The target is a YARHG domain-containing protein from Stappiaceae.

Target sequence: MAVAGAALALSAVQPAMAQSGRPDTRSMTCAQVQALISQRGGVVLSTGQHTFDRYVANRNFCQHGEILKRDYVPTRDNNRCYVQRCANNQPFYFD

Starting binder sequence: SLDGYEFTRDQMKIIHKIIAYVEELQAQGKSDREIIRKLRRNARKQPVYAHLFAFVLKLKFGVDQ

The predicted pose of the binder on its target:
Amino acid sequence: MAVAGAALALSAVQPAMAQSGRPDTRSMTCAQVQALISQRGGVVLSTGQHTFDRYVANRNFCQHGEILKRDYVPTRDNNRCYVQRCANNQPFYFD
Amino acid sequence: SLDGYEFTRDQMKIIHKIIAYVEELQAQGKSDREIIRKLRRNARKQPVYAHLFAFVLKLKFGVDQ
Repeated sequence: MAVAGAALALSAVQPAMAQSGRPDTRSMTCAQVQALISQRGGVVLSTGQHTFDRYVANRNFCQHGEILKRDYVPTRDNNRCYVQRCANNQPFYFD
Repeated sequence: SLDGYEFTRDQMKIIHKIIAYVEELQAQGKSDREIIRKLRRNARKQPVYAHLFAFVLKLKFGVDQ
């Protein structure tokens, strides 16, 4: 019996992209962040070690009753990269 | 501290306001029990922010909402 020196399809080896997570704006340029948001319409991005938010391309990606709010995020090439997010408009108070 | 928790930047601003409120009540001489009652009342009245009050209750007083 011939032993096939099986080139082993082992080259399809590891899913290199088993990433659970959300992209981090600090590892992207501002242009990359804005393009990603534009492409996806709404995307959750990390903006720091313990901070994240969902950023949107326009008002249509907000829920009814939310407002579109301007925001700025740190990126690799711009510490104040302009982005937009949805916010609830209920005032916070102490009773 | 915030170790092991993730909050949006708006949520972080609100958490800091709640902590400052607790510190002001403590400076006025309010007991822990009264402060806990005030935080729980605020959480009930503001469901959209209730989880932020619950976080401060746990952080500052070791209690659940």

All structures and binding outcomes here come from computer prediction, not from measurement.

What happens to predicted binding in the Y5W/E6N/Y49Q mutant?

Result: It goes down, and the mutant cannot be placed on the target with confidence. In the starting binder, our first baseline, loop residue Y5 has no steady contact, while E6 forms a salt bridge with target R22 and rests against target F52. Y49, in helix 3, hydrogen bonds to the target's N88 and Q90 backbone and leans on its F92. Losing a charge and an aromatic ring could both matter, but the three substitutions can't be separated here.

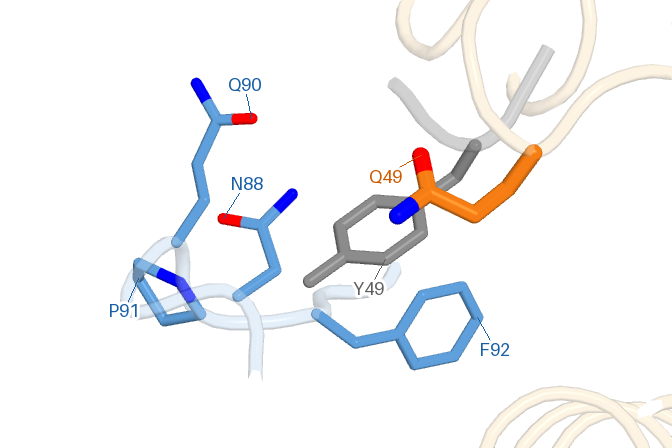
Y49Q beside target N88, Q90, P91 and F92, with the old side chain gray, the new one orange and target residues blue. Each close-up shows one of several predicted models, with close polar atoms joined by dashes; a bond that most other predictions lack is treated as absent in the text.

Say we engineer Y49H into the binder. Gain, loss, or no real change in predicted binding?

Result: No real change. Histidine gives up tyrosine's hydrogen bonds to target N88 and Q90, but finds one to the target's P91 backbone and stays against F92. A smaller ring seems able to do the job. The baseline stays.

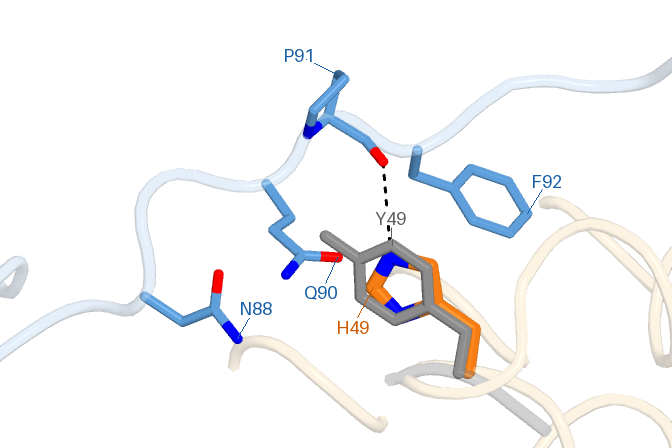
Y49H with target N88, Q90, P91 and F92.

Were the binder to carry Y21M, how would it fare against the baseline?

Result: Likely on par, so it isn't kept. Y21, in helix 1, lies against target F94, and methionine does the same. Binder L25 and L39 also reach F94, while I18 loses touch with it. The greasy surface around this target ring appears to rearrange at little cost.

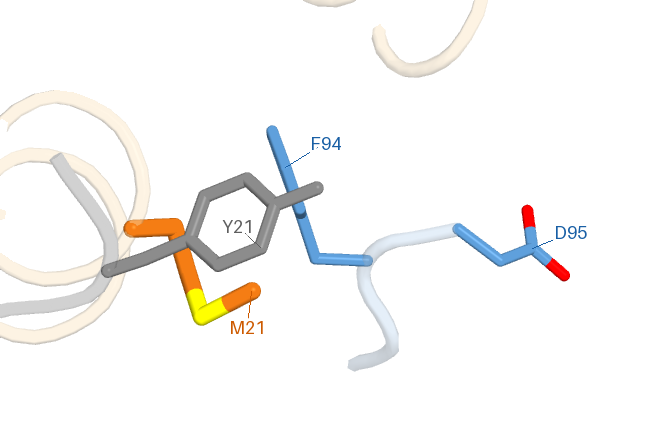
Y21M near target F94 and D95.

How does Y21Q affect recognition of the target?

Result: Predicted recognition looks essentially the same, and the baseline holds. Even polar glutamine stays against target F94, with binder L25, K38 and L39 joining in as I18 drops away. Position 21 apparently doesn't need an aromatic ring, perhaps because its neighbors can cover F94.

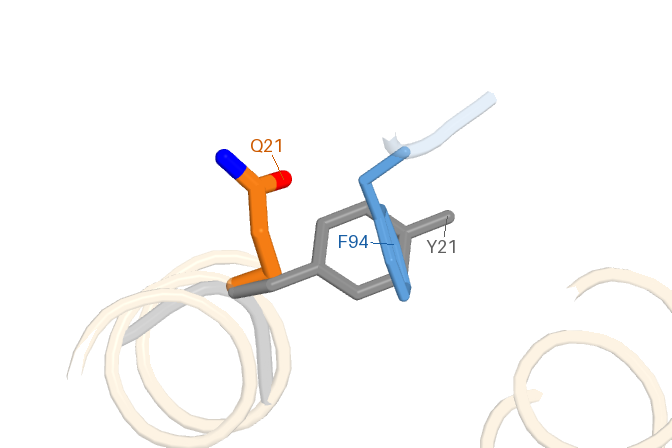
Y21Q beside target F94, with the old binder laid onto the new pose.

What does V48Y do to predicted affinity?

Result: It leaves it about where it was. V48, in helix 3, touches target Q90. Tyrosine instead lies against target N88 and hydrogen bonds to it, while binder Y49 loses its own bond to N88. That looks like an even trade between neighbors, and we keep valine.

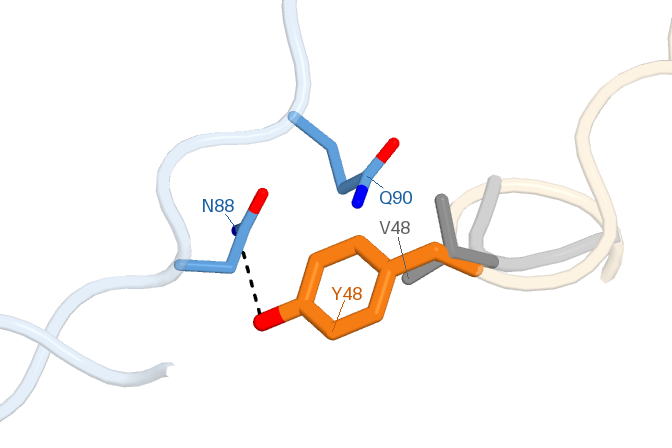
V48Y with target N88 and Q90.

What happens to binding in the K45F mutant?

Result: It likely stays put, as does the baseline. K45, in helix 2, rests against target D95 and forms a salt bridge with it. Phenylalanine keeps the contact without the charge, and binder Y49 picks up contact with target P91. The salt bridge seems dispensable, possibly because binder R41 also pairs with D95.

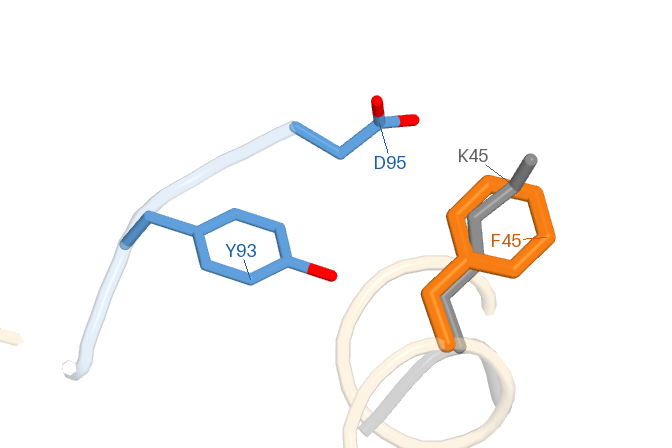
K45F near target Y93 and D95.

Suppose we put in Y49F. Is that a predicted gain, a loss, or neither?

Result: Neither. Removing the hydroxyl removes the hydrogen bonds to target N88 and Q90, but the ring sits against target P91 and F92. Together with Y49H, this suggests the ring matters more than the hydroxyl. Tyrosine stays.

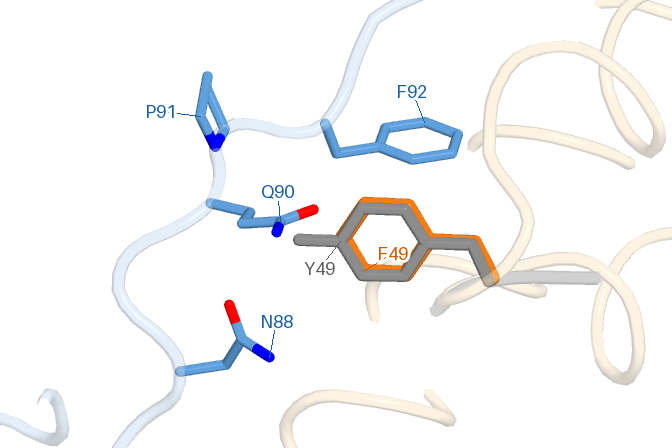
Y49F with target N88, Q90, P91 and F92.

How would a binder carrying R41K compare with the baseline?

Result: Likely about level, so we keep arginine. R41, in helix 2, makes both a salt bridge to target D95 and a hydrogen bond to its backbone. Lysine keeps only the salt bridge, so the extra hydrogen bond appears to add little.

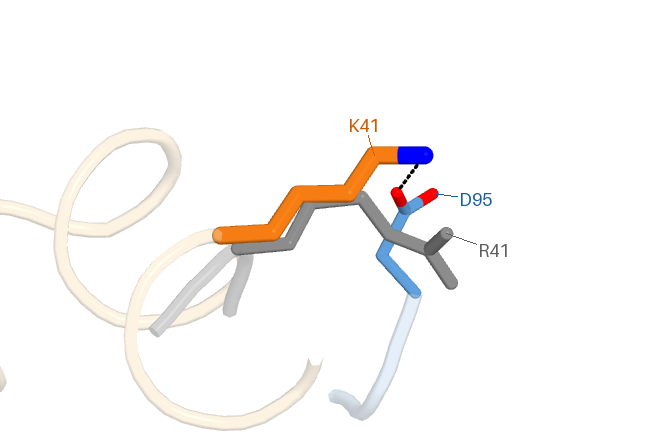
R41K beside target D95.

What is the effect of Y5W alone on target recognition?

Result: Predicted recognition improves. Where tyrosine had no steady partner, tryptophan lies against target H50 and makes a backbone hydrogen bond to it, though binder T8 loses contact with target F52. The broad indole ring may help settle this loop onto the target. The first mutant's drop therefore probably came from E6N, Y49Q or the combination. Y5W becomes the baseline.

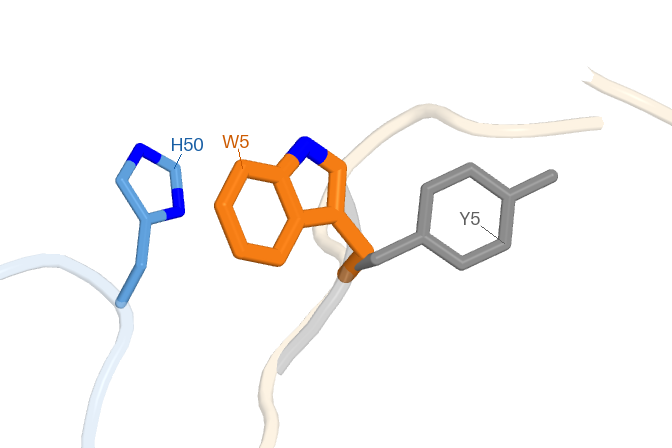
Y5W beside target H50.

What does H16P/K45L/D64S do to predicted affinity?

Result: It raises it by a large margin. Position 16 in helix 1 and position 64 in the tail have no steady target contact before or after. Leucine at 45 stays against target D95 without lysine's salt bridge.

Other changes appear in the binder's N-terminal loop. F7 gains a backbone-to-backbone hydrogen bond with target F52, which sits in a strand, and L2 meets target H50. Meanwhile, W5's ring leaves H50 and binder K17 leaves target F92. Proline tends to disturb helices and might shift how the binder sits, but no single substitution can take the credit. All three join the baseline.

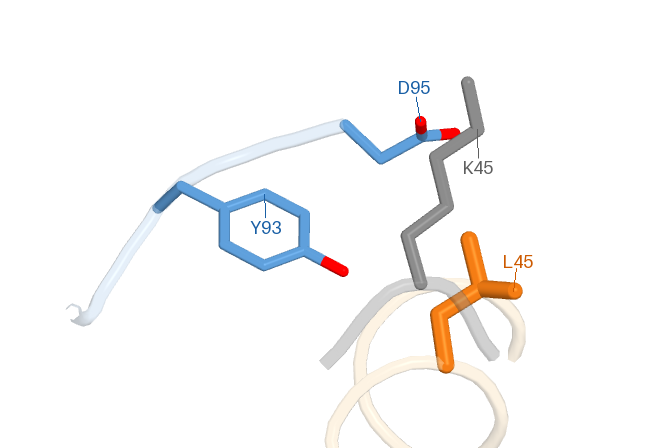
K45L near target Y93 and D95.

What happens to predicted binding with W5A/Q11E/L45K?

Result: It falls sharply, and the baseline stands. Alanine at 5 keeps the backbone hydrogen bond to target H50, and position 11, in helix 1, has no steady contact as glutamine or glutamate. The restored K45 touches target D95 but doesn't recover its salt bridge. These contacts don't explain so large a drop, and we can't assign it to one substitution.

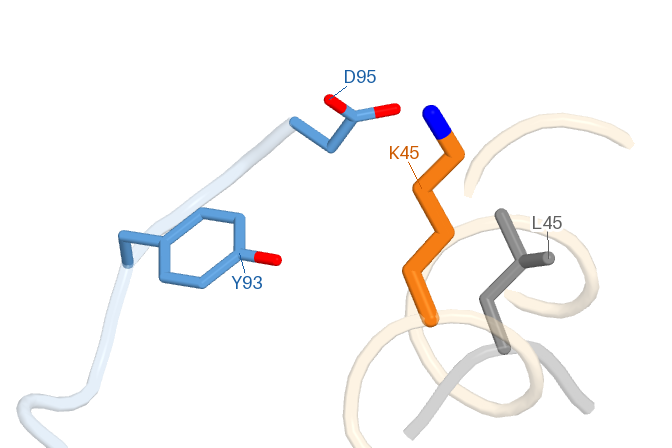
L45K near target Y93 and D95.

Say we introduce Y49V. Does predicted binding gain, lose, or hold steady?

Result: It loses. In this baseline, Y49 hydrogen bonds to the target's Q90 backbone and covers P91 and F92. Valine reaches only F92. Since histidine and phenylalanine were tolerated earlier, a flat ring probably spans this patch better than a short, branched side chain. We keep tyrosine.

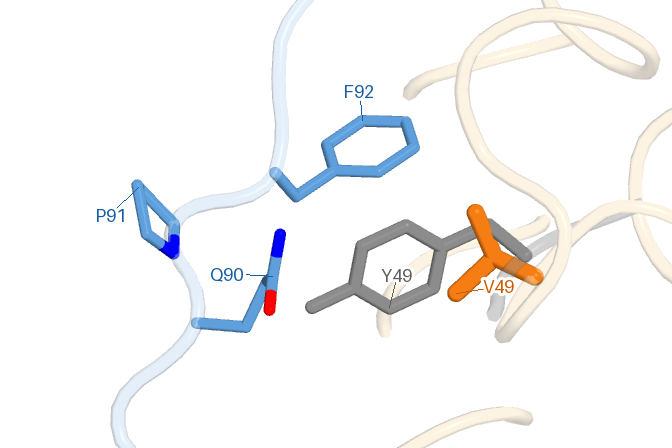
Y49V with target Q90, P91 and F92.

Were the binder to carry T8M, how would it fare?

Result: Likely much worse than the baseline, with no reliable docked arrangement. T8 sits just before helix 1, against the target strand residues F52 and D53. Threonine is compact, suits an extended backbone and often caps the start of a helix. A long methionine may crowd the site or lose that support. Threonine stays.

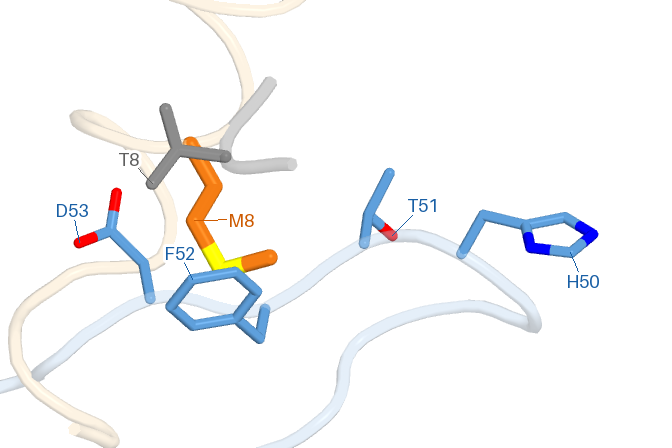
T8M with target H50, T51, F52 and D53, the mutant laid onto the earlier design's pose.

How does Q11G change the binder's recognition of the target?

Result: Predicted recognition improves. Neither glutamine nor glycine has a steady target contact, so the contacts offer no explanation. Glycine may give the beginning of helix 1 some room to adjust, but that is a guess. Q11G is carried into the baseline.

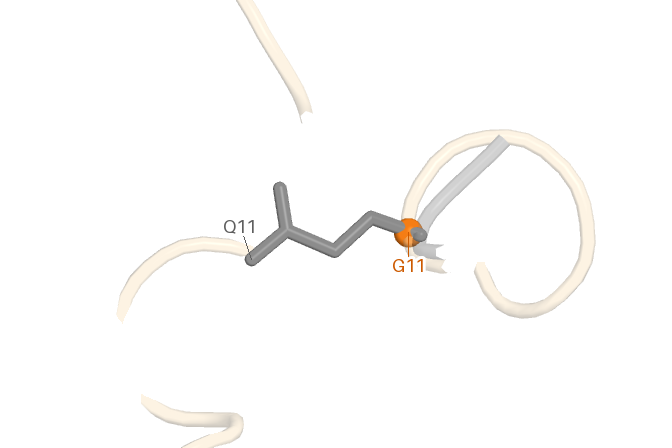
Q11G, with no target residue close enough to be drawn.

What does L45Q do to predicted affinity?

Result: It reduces it. Glutamine stays against target D95 as leucine did, and even adds a hydrogen bond to it. That bond may not repay the cost of pulling polar groups out of water. Greasiness alone is unlikely to be the whole story, since phenylalanine only matched lysine earlier. Leucine stays.

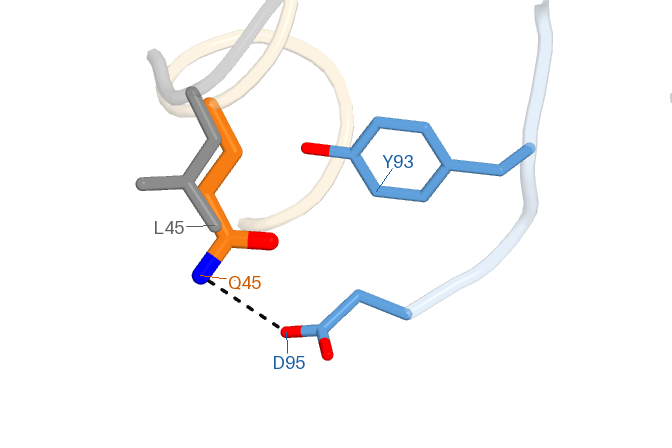
L45Q near target Y93 and D95.

What happens to binding in the F7Y mutant?

Result: It likely goes down a long way. In the baseline, F7 makes backbone-to-backbone hydrogen bonds with target H50 and F52. With tyrosine, the binder shifts, those bonds disappear, and the ring lies against target V44 and F52. Binder R9 gains a salt bridge with target D53, but E6 loses its bridge to target R22, and both L2 and E6 leave target H50. The added hydroxyl seemingly doesn't fit the original arrangement, so phenylalanine stays.

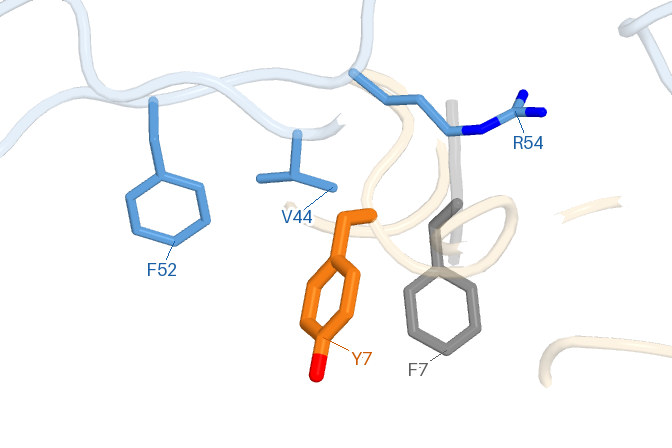
F7Y with target V44, F52 and R54, the old binder laid onto the new pose.

The best design overall is Y5W/Q11G/H16P/K45L/D64S. It is predicted to bind far better than the starting binder, and its interface is modelled with confidence.

Final binder sequence: SLDGWEFTRDGMKIIPKIIAYVEELQAQGKSDREIIRKLRRNARLQPVYAHLFAFVLKLKFGVSQ

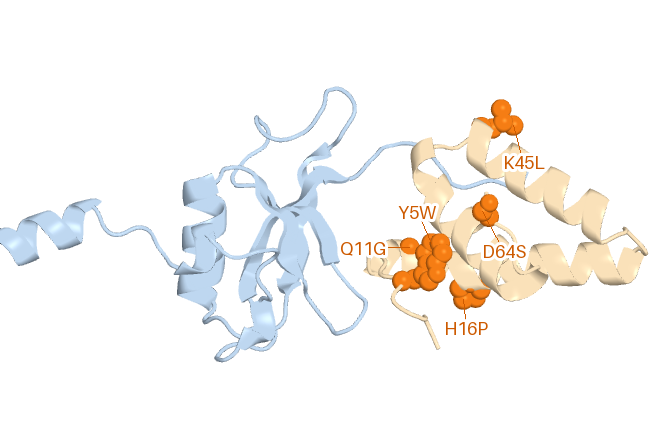
The whole final complex, with the target pale blue, the binder pale orange and side chains that differ from the start as orange spheres.

So what does this target want? Along its H50 to D53 stretch, the predictions favor a closely fitted binder loop, with phenylalanine at 7 pairing backbone to backbone and a compact threonine at 8. Tryptophan is favored over tyrosine at 5, although it has no steady contact in the final complex. Charges flank this site, with binder E6, R9 and D10 pairing with target R22, D71 and R85, respectively, though none was tested alone.

At the target's C-terminal loop, the models place hydrophobic binder residues I14, I18, Y21, Y49 and F53 around target F92 and F94, while binder N42 and Q46 hydrogen bond to the loop's backbone. The predictions favor a ring at 49 and leucine over glutamine at 45. They accept arginine or lysine at 41 opposite target D95, and leave some freedom at 21 and 48. Away from the contacts, they favor glycine at 11, while P16 and S64 are supported only as a set with L45.

The substitutions to avoid, by these predictions, are tyrosine at 7, methionine at 8, glutamine at 45 and valine at 49, along with the combinations Y5W/E6N/Y49Q and W5A/Q11E/L45K.